# Mutations in a minibinder against a collagen triple helix repeat-containing protein

An arginine on a strand, with a tyrosine close by, marks a target site otherwise made of loops that mix prolines with acidic, polar and aliphatic residues. The target is a collagen triple helix repeat-containing protein from Pseudomonadota, possibly a single domain of it, and the binder is an 80-residue helical miniprotein. All structures here are computed models, and all binding outcomes are predictions drawn from them rather than measurements.

Target sequence: MTDLLIVQEVEILAEEAQDSVLVEQVEETEIVELGQQGPPGRPGEPGPAGGSSVQRTAGTNLSALLAVYELNGVVRALSADDALHIDLLVGITLTAAQAGELVNVQRLGAIEDPGWNWVPGRVYLGANGALTQAPPTSGFDLLIGSATSTTRIALNLQDPISLE

Starting binder: SRILEEAFREAERILRGREPALLEAMREVVEAMRGPSTDPARDQLREAQREAKASPYKKESREAMKVFKRAFKEAQKAAQ

The predicted pose of the binder on its target:
């Protein structure tokens, strides 16, 4: 994001979207069914020490790999249409937890999960904490990050855009 | 897209010569929507939203963004 946004037309930005192998597949194949919830979580995998993850208390039963928000000392899955909590996103769960248990949550860096099968490209918030590659058309457009491989997401949490 | 360009011109009228940074961010959205992916346009729309929230012209900026976001949503839907 540079001051060039203010002064120049963005014709050049179209060239940057030429990481287009996956974009071309989207245009040609009409791949619109990427709104599934993530795969079931794995038990208790610890995050890196001193890294980009923190422990939180689960407010409900939570799978790994869900986007969660924090309120009143607990985290819960965040839905893209949840206007009350959309600004309270704290990260992505790394571990599964039952209500009342600790869950590891990551906000920065990259997450790798062998159960994923992403198409490289942007990843957004979907329903009930699920991550999706279907660009939102209603509710909130909340960027989670980019799949940099089929099993890896580089987190890039940004402010939500209200699509009203 | 024509829908988004018309919305940009309406936002210009609403702002009455104010907020050139917001208008440039909106112009960047219009240009980014011409590309093969809507991802850059989403990035620029987020910037426009930031500019509008920072504006001292709260009413005009909110109204301009509302018109522009409505058109963005329609343009995105039409591209599907």
């Amino acid at each position: 994001m540079t001051d060039l946004l203010i002064v120049q037309e963005v014709e050049i930005l179209a060239e940057e979207a030429q990481d287009s192998v996956l974009v071309e597949q989207v245009e040609e194949t009409e791949i619109v069914e990427l709104g599934q919830q993530g795969p079931p979580g794995r038990p208790g995998e610890p995050g890196p020490a001193g890294g980009s993850s923190v422990q939180r208390t689960a407010g409900t039963n939570l799978s790994a790999l869900l986007a969660v928000y924090e309120l009143n000392g607990v985290v819960r899955a965040l839905s893209a249409d949840d206007a009350l909590h959309i600004d309270l996103l704290v990260g992505i769960t790394l571990t599964a937890a039952q209500a009342g248990e600790l869950v590891n949550v990551q906000r920065l860096g990259a997450i790798e999960d062998p159960g994923w099968n992403w198409v490289p490209g942007r990843v957004y918030l979907g329903a009930n904490g699920a991550l999706t590659q279907a660009p939102p058309t209603s509710g909130f457009d909340l960027l989670i990050g980019s799949a940099t491989s089929t099993t890896r997401i580089a987190l890039n949490l940004q402010d939500p855009i209200s699509l009203e | 897209s024509r829908i988004l360009e018309e919305a940009f011109r309406e936002a210009e009228r609403i702002l009455r010569g104010r907020e050139p940074a917001l208008l440039e961010a909106m112009r960047e959205v219009v240009e980014a929507m011409r590309g093969p992916s809507t991802d850059p346009a989403r990035d620029q729309l987020r910037e426009a939203q930031r500019e509008a929230k920072a504006s001292p012209y709260k009413k005009e900026s909110r109204e301009a963004m509302k018109v522009f976001k409505r058109a963005f949503k329609e343009a995105q839907k039409a591209a599907q």

Each candidate adds one mutation to the incumbent, the best binder up to that point.

## 1. Gln76Leu

Consider Gln76Leu, in helix 4: predicted affinity rises relative to the starting binder, and the mutation is kept. Glutamine hydrogen-bonds to the backbone of target Pro136, whereas leucine rests against target Thr137. The binder also shifts, bringing its Phe72 onto target Leu163 and taking its Arg42 off target Tyr124. A nonpolar side chain seems to suit this patch, although the benefit may come partly from the repositioning.

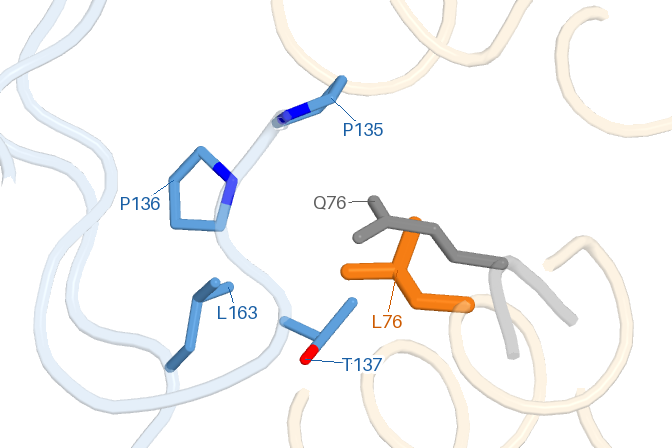
Gln76Leu, with the old side chain in gray, the new in orange, and target Pro135, Pro136, Thr137 and Leu163 in blue. Throughout, dashed lines are the polar contacts of just the one model drawn; only those that persist from model to model count as bonds in the text.

## 2. Arg42Phe

Modelling places Arg42Phe, in helix 3, far below the incumbent. Arginine forms a salt bridge with target Asp141, lies against target Pro135 and Pro136, and hydrogen-bonds to the latter's backbone. With phenylalanine, no reliable binding arrangement emerges. An aromatic ring can stack on proline but supplies neither the charge nor the hydrogen bond, which probably explains the loss.

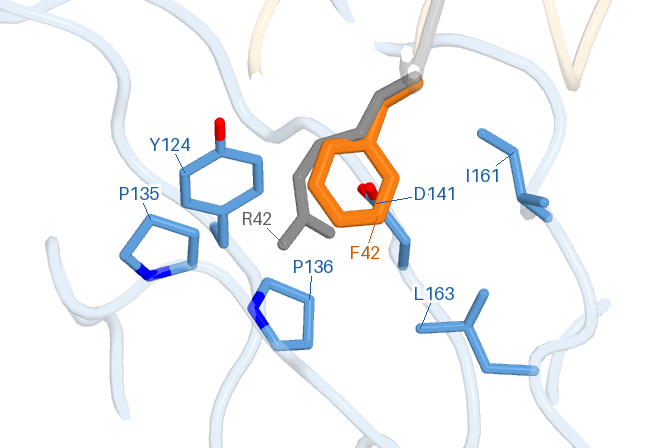
Arg42Phe laid onto the earlier pose, with target Tyr124, Pro135, Pro136 and Asp141.

## 3. Leu45Met

The Leu45Met candidate is predicted to bind more strongly than the incumbent and replaces it. Both side chains reach from helix 3 to target Ile161, and binder Gln49 now leans on that isoleucine too. Methionine is unbranched and more flexible than leucine, so it may fit the same hydrophobic surface more comfortably.

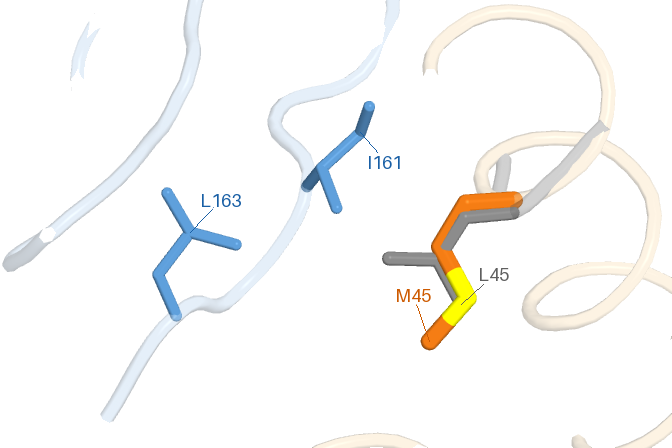
Leu45Met beside target Ile161 and Leu163.

## 4. Gln49Glu

With Gln49Glu, in helix 3, expected affinity falls sharply relative to the incumbent. Glutamine hydrogen-bonds to the target backbone at Pro160 and Ser162 and covers the intervening Ile161, while glutamate only grazes these residues. A carboxylate cannot donate a hydrogen bond as an amide can, a likely cause of the drop.

Binder Arg46 also leaves target Gln158 and pairs with target Asp141, close to the like charge of target Arg122. Binder Gln80 loses its packing against target Thr137.

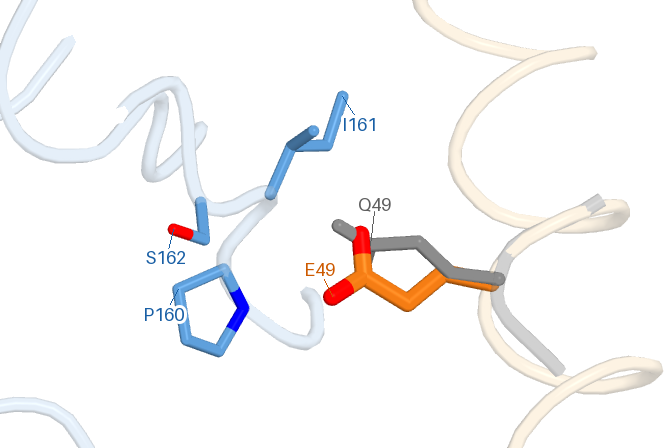
Gln49Glu with target Pro160, Ile161 and Ser162.

## 5. Asp39Glu

The prediction for Asp39Glu, in helix 3, puts it below the incumbent. Either acid lies against target Arg122 and forms a salt bridge with it, but only aspartate hydrogen-bonds to target Tyr124. Binder Arg46 and Arg50 also lose their hydrogen bond and salt bridge, respectively, to target Asp159, and Arg46 again pairs with target Asp141 near Arg122. Since charge is conserved, the extra methylene presumably disturbs the geometry.

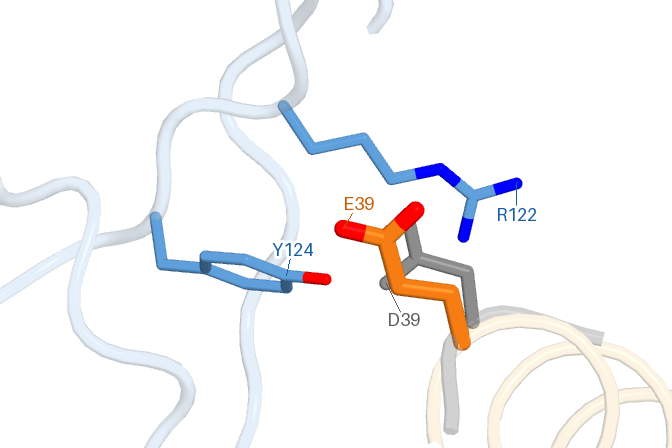
Asp39Glu with target Arg122 and Tyr124.

## 6. Lys73Asn

The Lys73Asn candidate is computed to bind far more weakly than the incumbent. Lysine extends from helix 4 along target Ser138 and hydrogen-bonds to the backbone of target Leu163. Asparagine touches Leu163 without that bond, and binder Phe72 and Leu76 both lose their hold on the same leucine. Binder Arg46 once more pairs with target Asp141 near the positive Arg122. The reach of lysine may help secure the target's C-terminal segment against the binder's nonpolar residues.

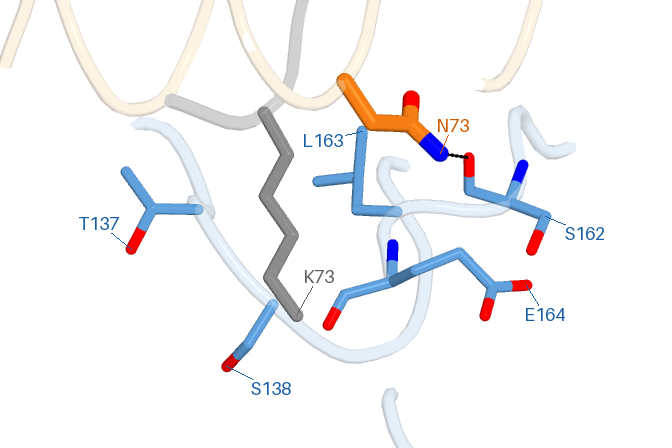
Lys73Asn with target Thr137, Ser138, Ser162, Leu163 and Glu164.

## 7. Leu76Tyr

Consider Leu76Tyr: modelled affinity is much lower than the incumbent's. In the incumbent, this leucine now sits against target Leu163, whereas the tyrosine variant cannot be placed on the target with confidence. As leucine also outranks glutamine, the position appears to prefer a moderately sized nonpolar group, and a phenol may be too bulky or too polar.

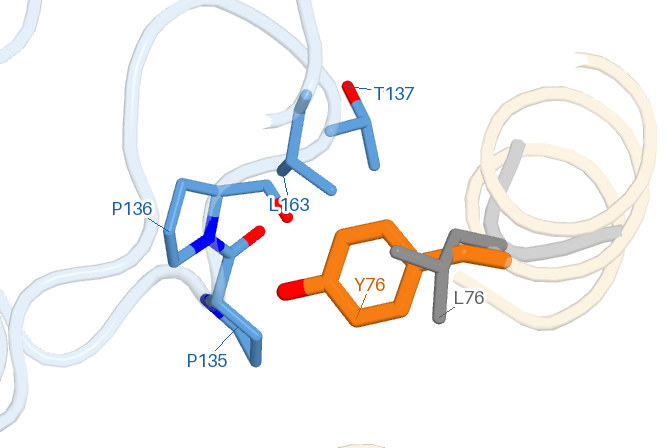
Leu76Tyr laid onto the earlier pose, with target Pro135, Pro136, Thr137 and Leu163.

## 8. Arg46Asn

Computation ranks Arg46Asn, in helix 3, far beneath the incumbent. Arginine runs along target Gln158, Asp159 and Ile161 and hydrogen-bonds to the Asp159 backbone. Asparagine yields no dependable model of the complex. Although it can donate hydrogen bonds, it is uncharged and probably too short to span this stretch of loop.

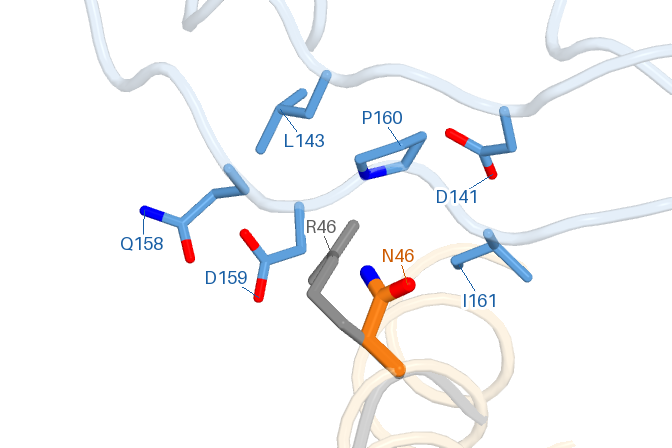
Arg46Asn superimposed on the earlier pose, with target Asp141, Gln158, Asp159 and Ile161.

## 9. Met45Gln

The Met45Gln candidate is expected to bind much more weakly than the incumbent. Methionine covers target Ile161, and with glutamine the binder's placement becomes uncertain. The two side chains are similar in length, and leucine also makes this contact, so hydrophobic character is the likely requirement.

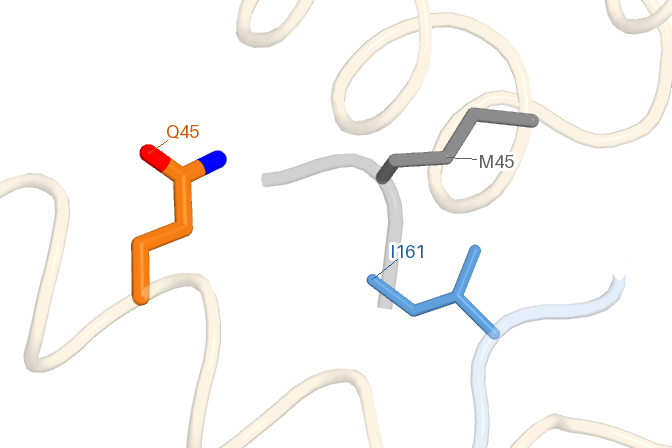
Met45Gln laid onto the earlier pose, beside target Ile161.

## 10. Arg42Ile

With Arg42Ile, predicted affinity drops steeply relative to the incumbent. No credible bound arrangement remains, and isoleucine cannot reproduce arginine's salt bridge to target Asp141 or its hydrogen bond to the target Pro136 backbone. An aromatic and an aliphatic replacement fare alike, suggesting that nonpolar contact with the prolines is not enough.

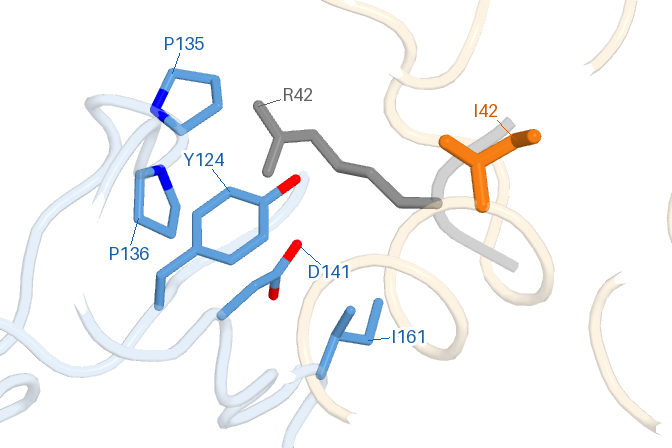
Arg42Ile superimposed on the earlier pose, with target Tyr124, Pro135, Pro136 and Asp141.

## 11. Lys69Arg

Modelling places Lys69Arg, in helix 4, above the incumbent, and the mutation is carried forward. Lysine lies against target Ser162 and hydrogen-bonds both to it and to the backbone of target Glu164. Arginine retains only the packing against Ser162, so the contacts do not explain the gain. Its broader charged group may suit the target's acidic C-terminus, but this is conjecture.

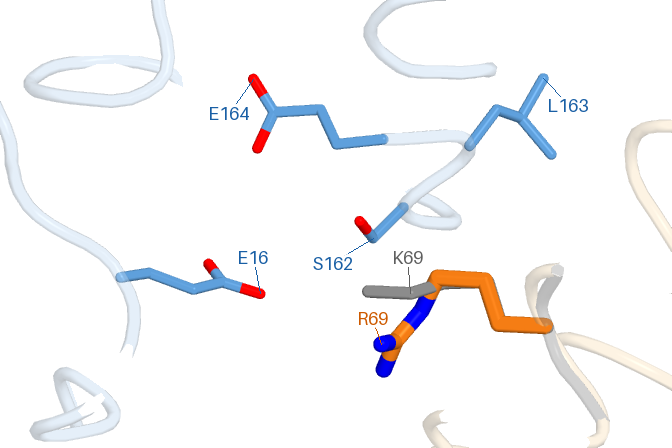
Lys69Arg, with the old binder laid onto the new pose, near target Glu16, Ser162, Leu163 and Glu164.

## 12. Ala78Glu

The Ala78Glu candidate is predicted to bind about as strongly as the incumbent and is not adopted. Neither residue at this helix 4 position makes lasting contact with the target. The salt bridge between binder Arg50 and target Asp159 disappears without evident cost, which suggests that it contributes little.

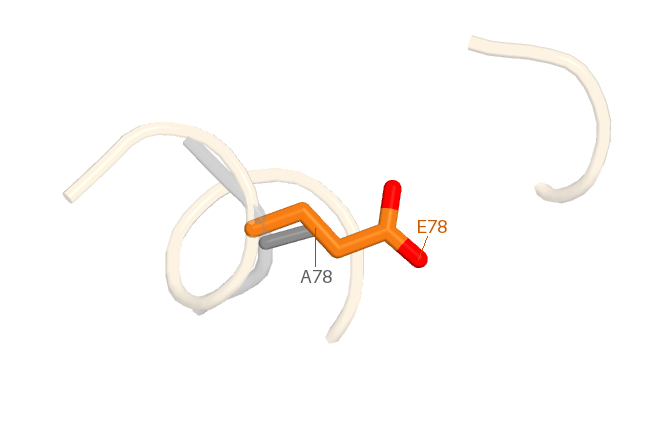
Ala78Glu, with no target residue close enough to draw.

## 13. Asp43Gly

Consider Asp43Gly: computed affinity is greatly reduced relative to the incumbent. Aspartate forms a salt bridge with target Arg122, and the glycine variant has no well-defined position on the target. Glycine removes the charge and may also loosen helix 3, two effects that this candidate cannot separate.

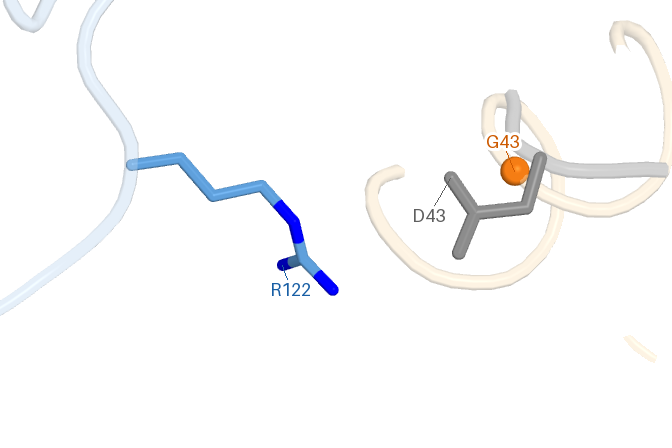
Asp43Gly with target Arg122.

## 14. Arg16Gly

The prediction for Arg16Gly puts it above the incumbent, which it replaces. The position lies in a binder loop, where neither residue steadily engages the target. Elsewhere, binder Arg42 gains packing against target Pro136, while binder Gln49 loses its packing against target Ile161. These changes offer no clear explanation, though glycine might let the loop adopt a more favorable backbone shape.

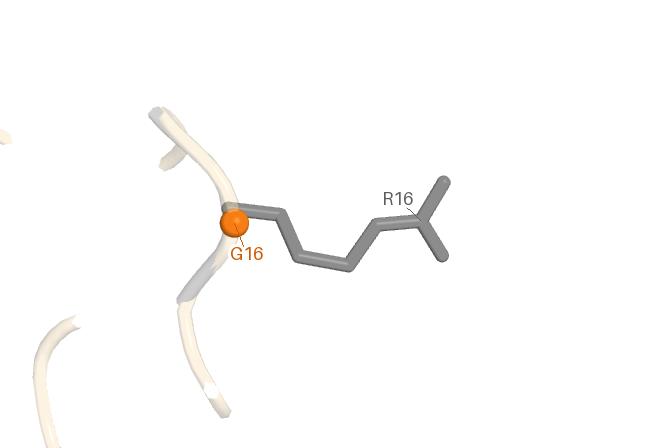
Arg16Gly, with no target residue near enough to be shown.

## 15. Ala54Arg

The Ala54Arg candidate is expected to bind about as well as the incumbent, so alanine stays. Neither side chain at this helix 3 position consistently reaches the target, and the added charge apparently finds no partner there.

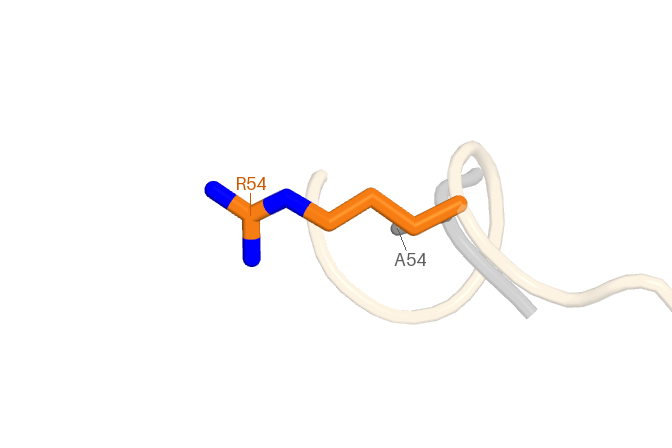
Ala54Arg, with no target residue within drawing distance.

## 16. Gln80Met

With Gln80Met, predicted affinity is essentially unchanged, and the incumbent stands. Glutamine at the binder's C-terminus only brushes target Thr137, whereas methionine settles against target Pro135 and Thr137. The added contact brings no evident benefit, perhaps because ordering a mobile chain end offsets it.

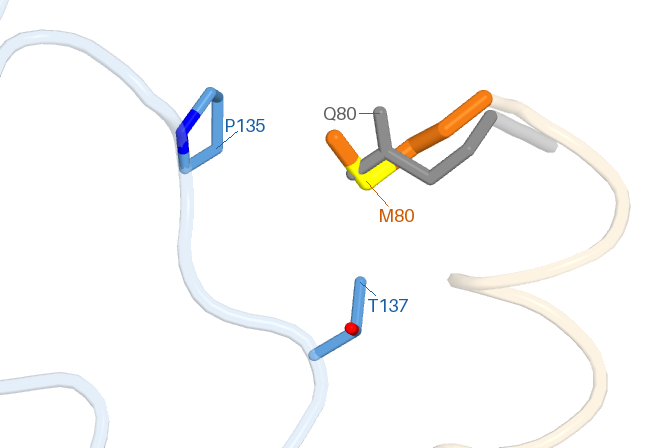
Gln80Met with target Pro135 and Thr137.

## The resulting design

The best design overall is candidate 14, which carries Arg16Gly + Leu45Met + Lys69Arg + Gln76Leu. It is predicted to bind far better than the starting binder, and its interface is modelled with confidence.

Final binder: SRILEEAFREAERILGGREPALLEAMREVVEAMRGPSTDPARDQMREAQREAKASPYKKESREAMKVFRRAFKEALKAAQ

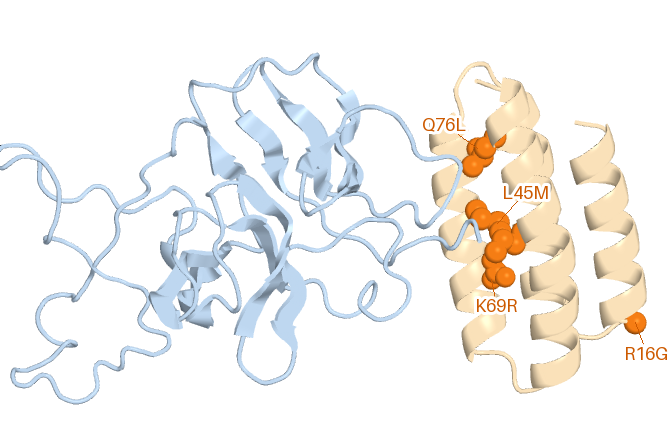
The whole final complex, with the target in pale blue, the binder in pale orange and the side chains that differ from the start as orange spheres.

## What the target wants from a binder

On binder helix 3, the predictions favor closely matched polar groups. Asp39 and Asp43 pair with target Arg122, and the short acid at 39 also bonds to target Tyr124. Binder Arg42 links target Asp141 with the Pro136 backbone, while binder Arg46 and Gln49 hydrogen-bond to the target backbone between Asp159 and Ser162. Target Ile161 calls for a hydrophobic partner at binder position 45, with methionine ahead of leucine.

On helix 4, the predictions favor nonpolar Phe72 and Leu76 against target Leu163, together with long basic side chains: Lys73 reaching that leucine's backbone, and Arg69 beside target Ser162, whose backbone it hydrogen-bonds in the final model. Away from the interface, glycine is preferred to arginine at binder position 16 for unclear reasons, and the mutations tried at 54, 78 and the peripheral 80 make little difference.

The predictions argue against nonpolar replacements for binder Arg42, shorter side chains at 46 or 73, glycine at 43, glutamate at 39 or 49, a polar residue at 45 and a bulky tyrosine at 76.